Biochemist: This site on a DUF86 domain-containing protein from Alphaproteobacteria mixes arginines, acids and hydrophobic side chains. How does a 74-residue minibinder cover the greasy parts while satisfying the charges?

The target: MPPSMEDRPLDILRSTSRVLSLVERRSFDEFSQDEVRGMAAERYLERVCEAARKLPDELKQEATDIDWRKMTDFANRLRHAYHAIDVEIVWDIIHHHVPPLRSFAERRIGAANS

The starting binder: MNFKLTEKDKKVLRKFFQDPDANDEILKEALNIIATVSKDGSEEDFQELKKLFEEVPDPSDFVKEIMAVVAAAR

Structure prediction before any mutation:
């Protein structure tokens, strides 16, 4: 069976939830000082970006509160040979761009179930 | 700081080193333990962490990178 359109929102929900749990109840200063957590965040953000990339364009059009270009640009930064990503950029992605993506996935899954 | 790896911590670390993606709660707890060892841990705590890592045959690249960062901080 080929994957359904609902499989991609589940991938997004799982991956965004994992990233948000990594930074839960931490300040920027605490995050920036924890090099191990920063590495983990970047690695799991790669999974968020991949799940978002696989989202069908029809579903992306429904998500008007998501800056898809920002997510694509960040994904490109993660893939390039140099990996010194500014911790401020990582923090911004997690706190401003990941939550709307998670909320979209929750809404899509909730609509499919009701 | 009076940090010391407990047997419960070691069980968490073993599961994490075996498969960091299997369990979100293990991931969060393991990262907290590792960050504490890196920042506040004794040499004994670091050597125990390293021993637990070395017990895993064929660890993921993610776990290897974490241990390299921790080792460099020493």
């Amino acid at each position: 069976m080929p994957p359904s359109m609902e499989d991609r929102p589940l991938d997004i929900l799982r991956s965004t939830s994992r990233v948000l749990s990594l930074v839960e109840r931490r300040s920027f200063d605490e995050f920036s000082q924890d090099e191990v957590r920063g590495m983990a965040a970047e690695r799991y953000l790669e999974r968020v970006c991949e799940a978002a990339r696989k989202l069908p364009d029809e579903l992306k059009q429904e998500a008007t509160d998501i800056d898809w270009r920002k997510m694509t640009d960040f994904a490109n930064r993660l893939r390039h040979a140099y990996h010194a990503i500014d911790v401020e950029i990582v923090w911004d992605i997690i706190h401003h761009h990941v939550p709307p993506l998670r909320s979209f996935a929750e809404r899509r899954i909730g609509a499919a179930n009701s | 700081m009076n940090f010391k790896l407990t047997e419960k911590d070691k069980k968490v670390l073993r599961k994490f080193f075996q498969d960091p993606d299997a369990n979100d709660e293990i991931l969060k707890e393991a990262l907290n333990i590792i960050a504490t060892v890196s920042k506040d841990g004794s040499e004994e705590d670091f050597q125990e962490l390293k021993k637990l890592f070395e017990e895993v045959p064929d660890p993921s690249d993610f776990v290897k990178e974490i241990m390299a960062v921790v080792a460099a901080a020493r």

Structural biologist: Mainly with helices 2 and 4 and a loop. Every structure and binding change here is a computational prediction, not an observation.

Biochemist: Take D21M/D61S/E65L. Binder Asp21 pairs with target Arg18 and Arg47 and hydrogen-bonds to Tyr44, Asp61 has no steady partner, and Glu65 lies against target Met39. Would this disrupt binding?

Structural biologist: Yes, severely, the prediction says. No reliable pose emerges. Three acids vanish together, so none can be blamed individually.

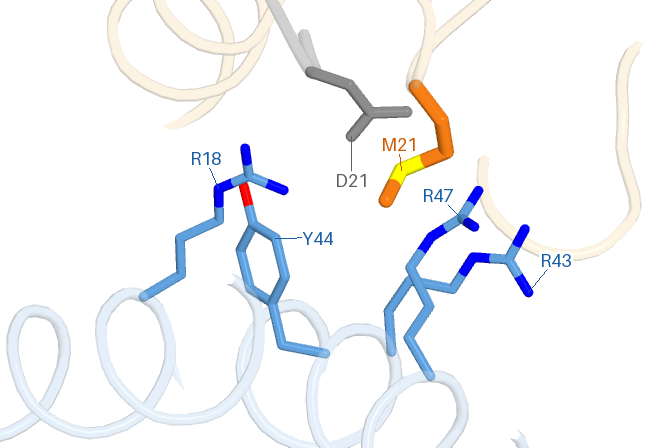
D21M near target Arg18, Arg43, Tyr44 and Arg47, with the old side chain gray, the new orange and target residues blue. Throughout, dashed lines are the polar contacts of just the one model drawn; some don't hold up in repeat predictions, and the text doesn't count them.

Biochemist: Binder Asn32 hydrogen-bonds to target Arg26 and Arg37. Would N32D/E65Y, which also alters the contact with target Met39, likely compromise the hold?

Structural biologist: Yes, likely by a lot. The candidate has no dependable placement, so contacts cannot explain it.

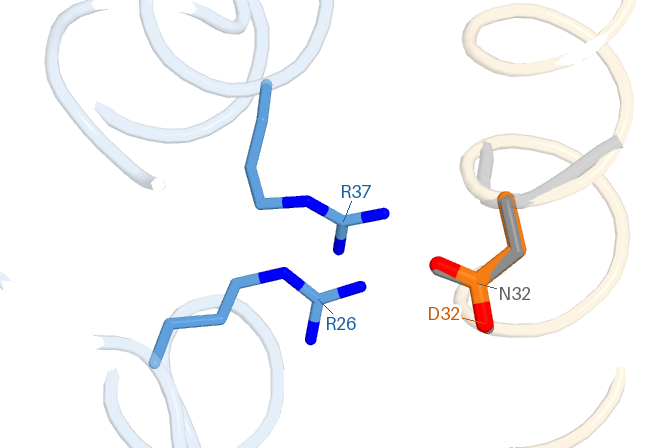
N32D, overlaid on the incumbent's pose, near target Arg26 and Arg37.

Biochemist: Binder Phe62 rests on target Ala40, Arg43 and Tyr44. True or false: F62Y changes binding very little.

Structural biologist: True, as modelled. Tyrosine keeps target Ala40 and Arg43 but loses Tyr44. A similar-sized ring apparently suffices.

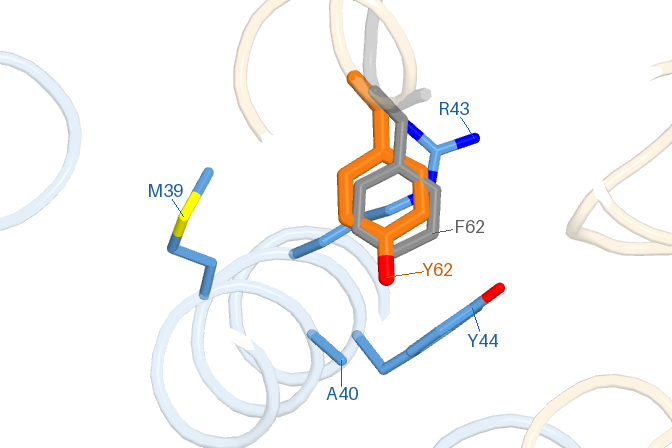
F62Y beside target Met39, Ala40, Arg43 and Tyr44.

Biochemist: Binder Lys28 touches target Ser21 and pairs with Glu24, Asn32 bonds to two arginines, and Ile34 contacts target Val36. Claim: K28L/N32G/I34L and the incumbent, still our starting design, bind about equally.

Structural biologist: True, by prediction. Leu28 meets target Ser21 and Leu22, while Gly32 and Leu34 only graze target Arg37 and Val36. Either the lost polar links matter little or new packing compensates.

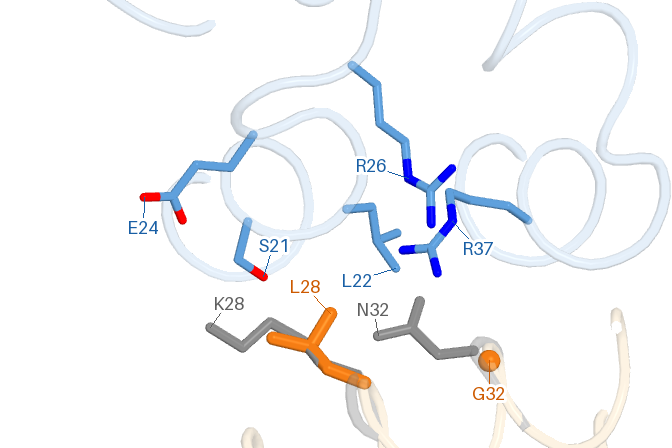
K28L and N32G near target Ser21, Leu22, Glu24, Arg26 and Arg37.

Biochemist: Binder Val69 sits against target Glu35 and Met39. Does F62Y/V69E, with that ring swap again, strengthen, weaken or preserve binding?

Structural biologist: Weakens, by this estimate. Glu69 puts negative charge beside target Glu35, and binder Glu65 loses target Met39. Since F62Y alone is neutral, repulsion at 69 is the likely cause.

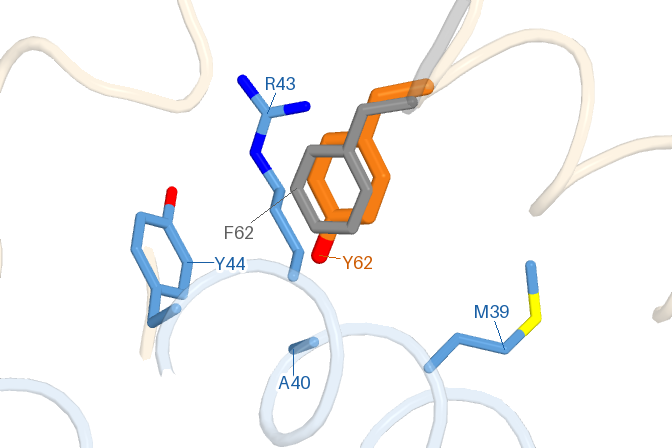
F62Y among target Met39, Ala40, Arg43 and Tyr44.

Biochemist: Binder Val37, in helix 2, has no steady target contact. After V37I, is binding more or less avid?

Structural biologist: More avid, the model suggests, making this the incumbent. Ile37 has no steady contact either, but binder Phe62 gains target Met39, Glu65 pairs with target Arg43, and Val69 reaches target Val36. The extra carbon may adjust how the helices sit.

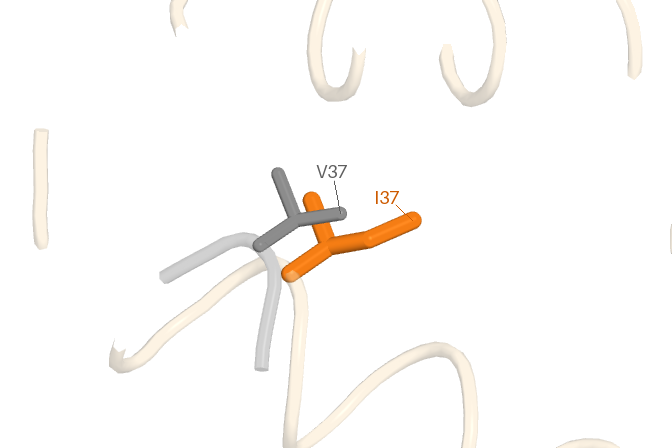
V37I, with no target residue close enough to draw.

Biochemist: Binder Leu27 touches target Arg18 and Tyr44, and Val69 covers target Glu35, Val36 and Met39. Would L27I/V69I disrupt binding?

Structural biologist: No, predicted binding improves, and both carry forward. Ile27 keeps its partners and Ile69 keeps target Glu35 and Met39. Binder Pro20's backbone replaces Asp21 in bonding to target Tyr44, while Asp21 takes target Arg43 from Glu65. The isoleucines may seat the binder better, but their contributions are inseparable.

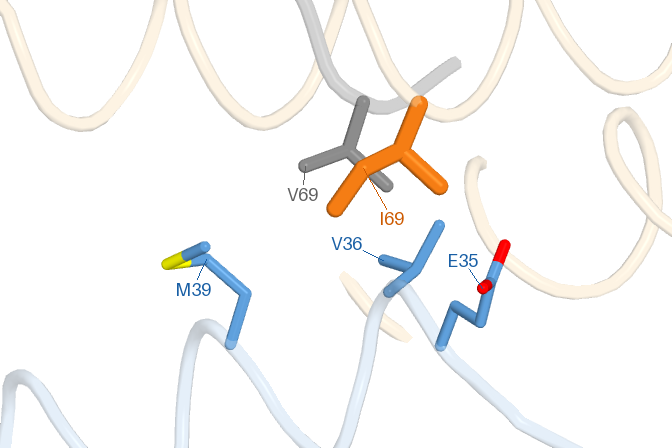
V69I beside target Glu35, Val36 and Met39.

Biochemist: Binder Ile34 contacts target Val36, while Ile66 skims Val36 and Met39. Would I34L/I66L likely compromise the hold?

Structural biologist: Unlikely; the modelled hold stays about the same. Leu66 engages both partners more fully and Leu34 eases away, perhaps an even trade.

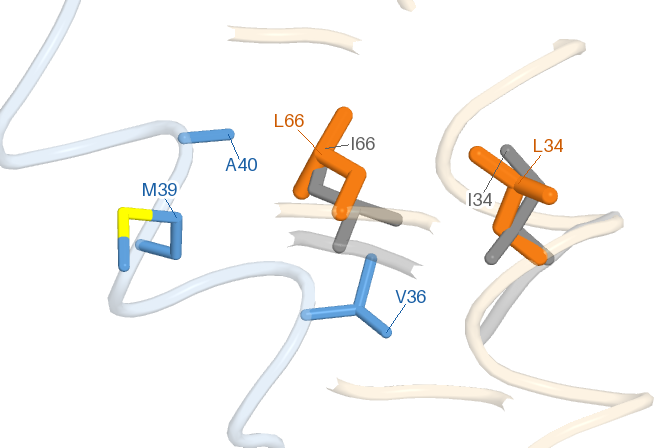
I66L and I34L near target Val36, Met39 and Ala40.

Biochemist: Binder Pro20 has that backbone bond to target Tyr44, and Asn32 holds target Arg26 and Arg37. True or false: P20Y/N32Y changes binding very little.

Structural biologist: False; predicted binding deteriorates sharply, with no trustworthy pose. Losing proline's rigidity or crowding position 32 could each be responsible.

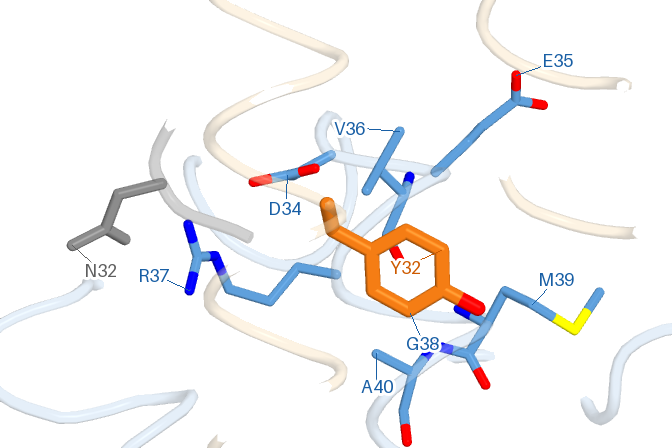
N32Y, overlaid on the incumbent's pose, beside target Asp34 through Ala40.

Biochemist: Binder Asp21 pairs with target Arg43 and Arg47, its backbone bonding to Arg18. Binder Ile34 and Ala35 touch target Val36. Claim: D21E/I34L/A35S and the incumbent bind about equally.

Structural biologist: False; the candidate is predicted to bind better and becomes the incumbent. Glu21 keeps those links, Leu34 only brushes target Val36, and Ser35 hydrogen-bonds to target Asp34. That new bond plausibly helps, though it is never tested alone.

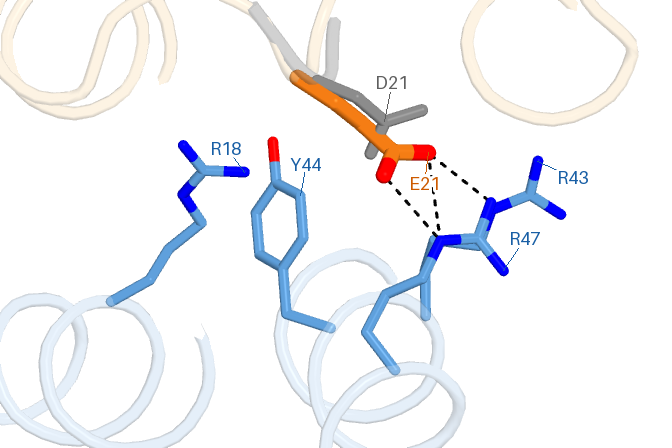
D21E near target Arg18, Arg43, Tyr44 and Arg47.

Biochemist: P20L/E21Y/N32E changes the binder's links to target Tyr44, to Arg18, Arg43 and Arg47, and to Arg26 and Arg37, respectively. Your best estimate?

Structural biologist: A large weakening, by this estimate. Glu32 forms salt bridges with target Arg26 and Arg37, but Leu20 and Tyr21 have no steady contacts. Losing the loop's grip probably outweighs the new pairing.

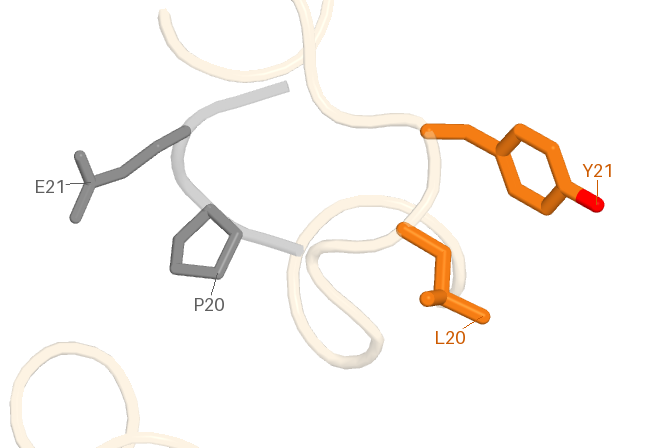
E21Y and P20L, with the old binder overlaid on the new pose and no target residue close enough to draw.

Biochemist: Binder Ala22 grazes target Arg18, Leu31 covers target Ala40, and Leu34 brushes target Val36. After A22S/L31K/L34R, is binding more or less avid?

Structural biologist: Far less, as computed, and no convincing pose appears. I suspect the two positive charges, which face hydrophobic residues on an arginine-rich surface.

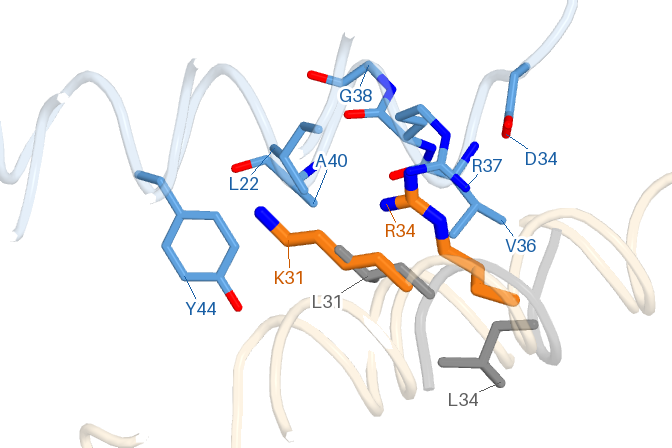
L31K and L34R, overlaid on the incumbent's pose, near target Leu22, Val36, Arg37, Ala40 and Tyr44.

Biochemist: Binder Phe62 now contacts target Met39, Ala40, Arg43 and Tyr44. Would F62W disrupt binding?

Structural biologist: Yes, heavily, in the model. Tryptophan loses target Met39, and binder Pro20 loses its bond to target Tyr44. The double ring may be too bulky, nudging the loop away.

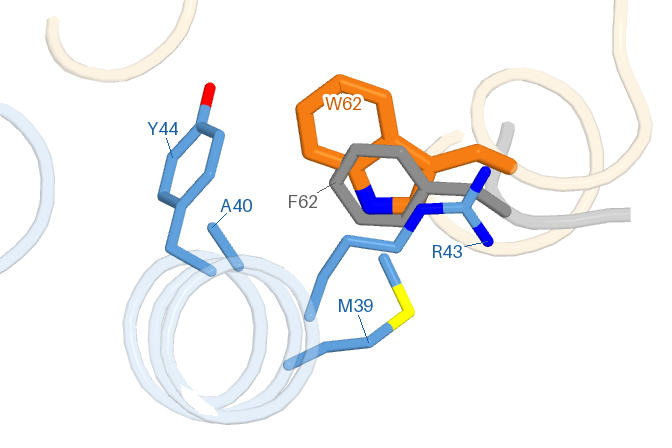
F62W beside target Met39, Ala40, Arg43 and Tyr44.

Biochemist: Would E21M, replacing the binder's partner for target Arg43 and Arg47, likely compromise the hold?

Structural biologist: Unlikely; the predicted hold is about unchanged. Met21 keeps the backbone bond to target Arg18 and leans on Tyr44, perhaps offsetting the lost salt bridges. So methionine here need not explain the first candidate's collapse.

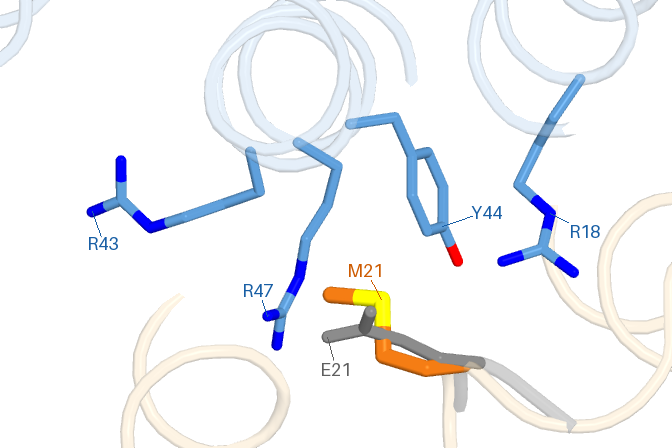
E21M near target Arg18, Arg43, Tyr44 and Arg47.

Biochemist: True or false: F62D, removing the binder's ring from target Met39, Ala40, Arg43 and Tyr44, changes binding very little.

Structural biologist: False; computed binding deteriorates. Asp62 gains a salt bridge with target Arg47 but loses Ala40 and Tyr44. Charge pairing seemingly cannot replace the ring's coverage.

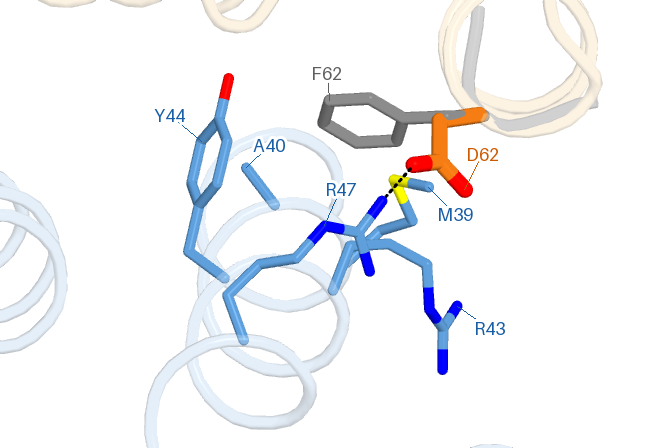
F62D near target Met39, Ala40, Arg43, Tyr44 and Arg47.

Biochemist: Binder Glu65 lies on target Met39. Claim: E65A and the incumbent bind about equally.

Structural biologist: True, by prediction. Alanine still touches target Met39, suggesting the carboxylate adds little.

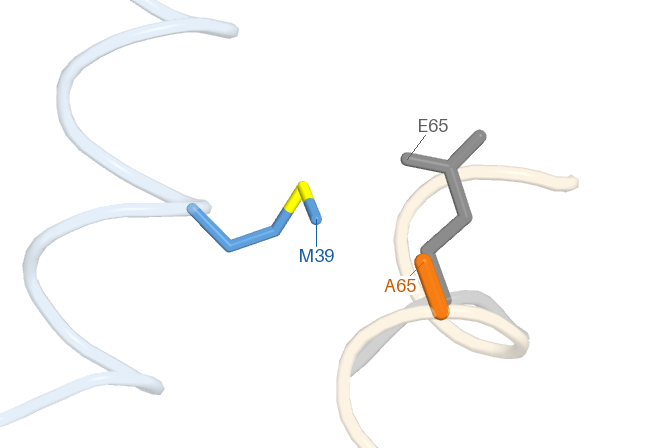
E65A beside target Met39.

Biochemist: Does E21F, again replacing the binder acid paired with target Arg43 and Arg47, strengthen, weaken or preserve binding?

Structural biologist: Preserves it, by this estimate. Phe21 rests on target Tyr44 and Arg47 and retains the backbone bond to Arg18. Packing again appears to substitute for charge.

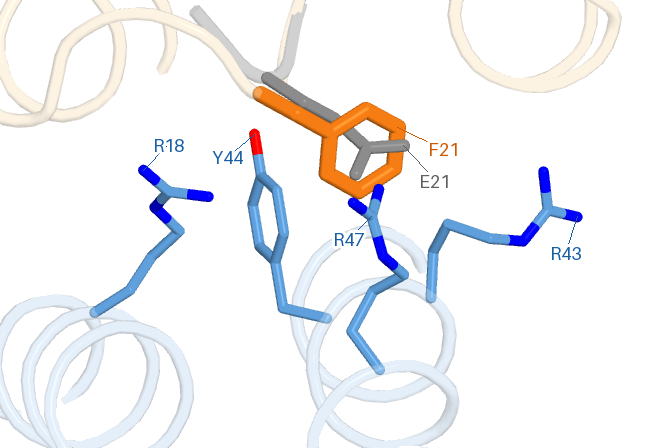
E21F near target Arg18, Arg43, Tyr44 and Arg47.

Biochemist: Binder Asp24 forms a salt bridge with target Arg18, and Ile69 contacts target Glu35, Val36 and Met39. After D24S/I69F, is binding more or less avid?

Structural biologist: Much less, the prediction indicates. Ser24 scarcely reaches target Arg18. Phe69 keeps its partners, but binder Phe62 and Glu65 lose target Met39. The missing charge, the added bulk or both could be responsible.

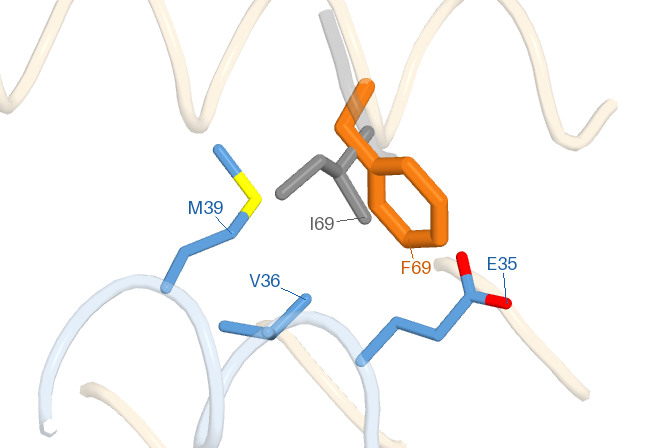
I69F beside target Glu35, Val36 and Met39.

Biochemist: Binder Ser38 lightly touches target Val36. Would S38H disrupt binding?

Structural biologist: No, modelled binding looks undisturbed. Histidine settles against target Val36, but that extra contact brings no clear gain.

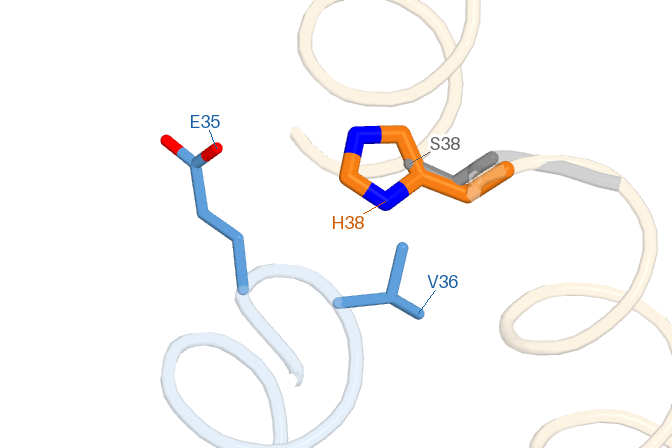
S38H near target Glu35 and Val36.

Biochemist: Which design comes out best, and what does this target want?

Structural biologist: The one carrying D21E/L27I/I34L/A35S/V37I/V69I, predicted to bind far better than the start, with a confidently modelled interface.

Its sequence: MNFKLTEKDKKVLRKFFQDPEANDEIIKEALNILSTISKDGSEEDFQELKKLFEEVPDPSDFVKEIMAIVAAAR

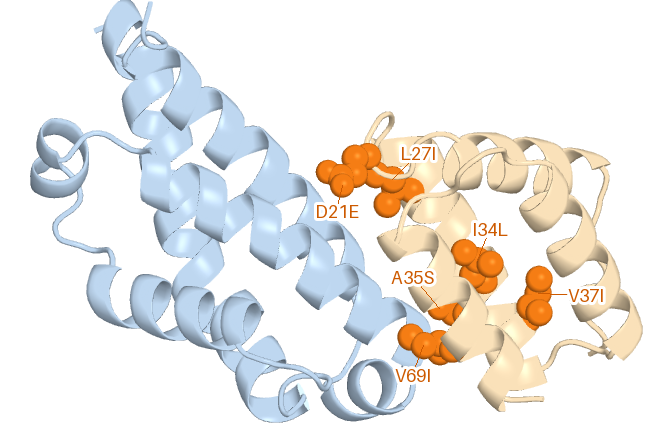
The final complex, target pale blue and binder pale orange, with side chains that differ from the start as orange spheres.

Structural biologist: The predictions favor a hydrophobic center: binder Phe62 across target Met39, Ala40, Arg43 and Tyr44, with aliphatic side chains at 27, 31, 66 and 69, and Ile37 supporting indirectly.

Around it, the best design has backbone bonds from binder Pro20 to target Tyr44 and from position 21 to target Arg18. Binder Asp24 pairs with target Arg18, Asn32 bonds to target Arg26 and Arg37, and Ser35 to target Asp34. Position 21 accepts glutamate, methionine or phenylalanine, and 65 accepts alanine.

The predictions disfavor tryptophan or aspartate at binder position 62 and an acid at 69. Less certainly, since these mutations come only in combinations, they argue against replacing Pro20 or Asp24, positive charges at 31 and 34, acids or tyrosine at 32, and phenylalanine at 69.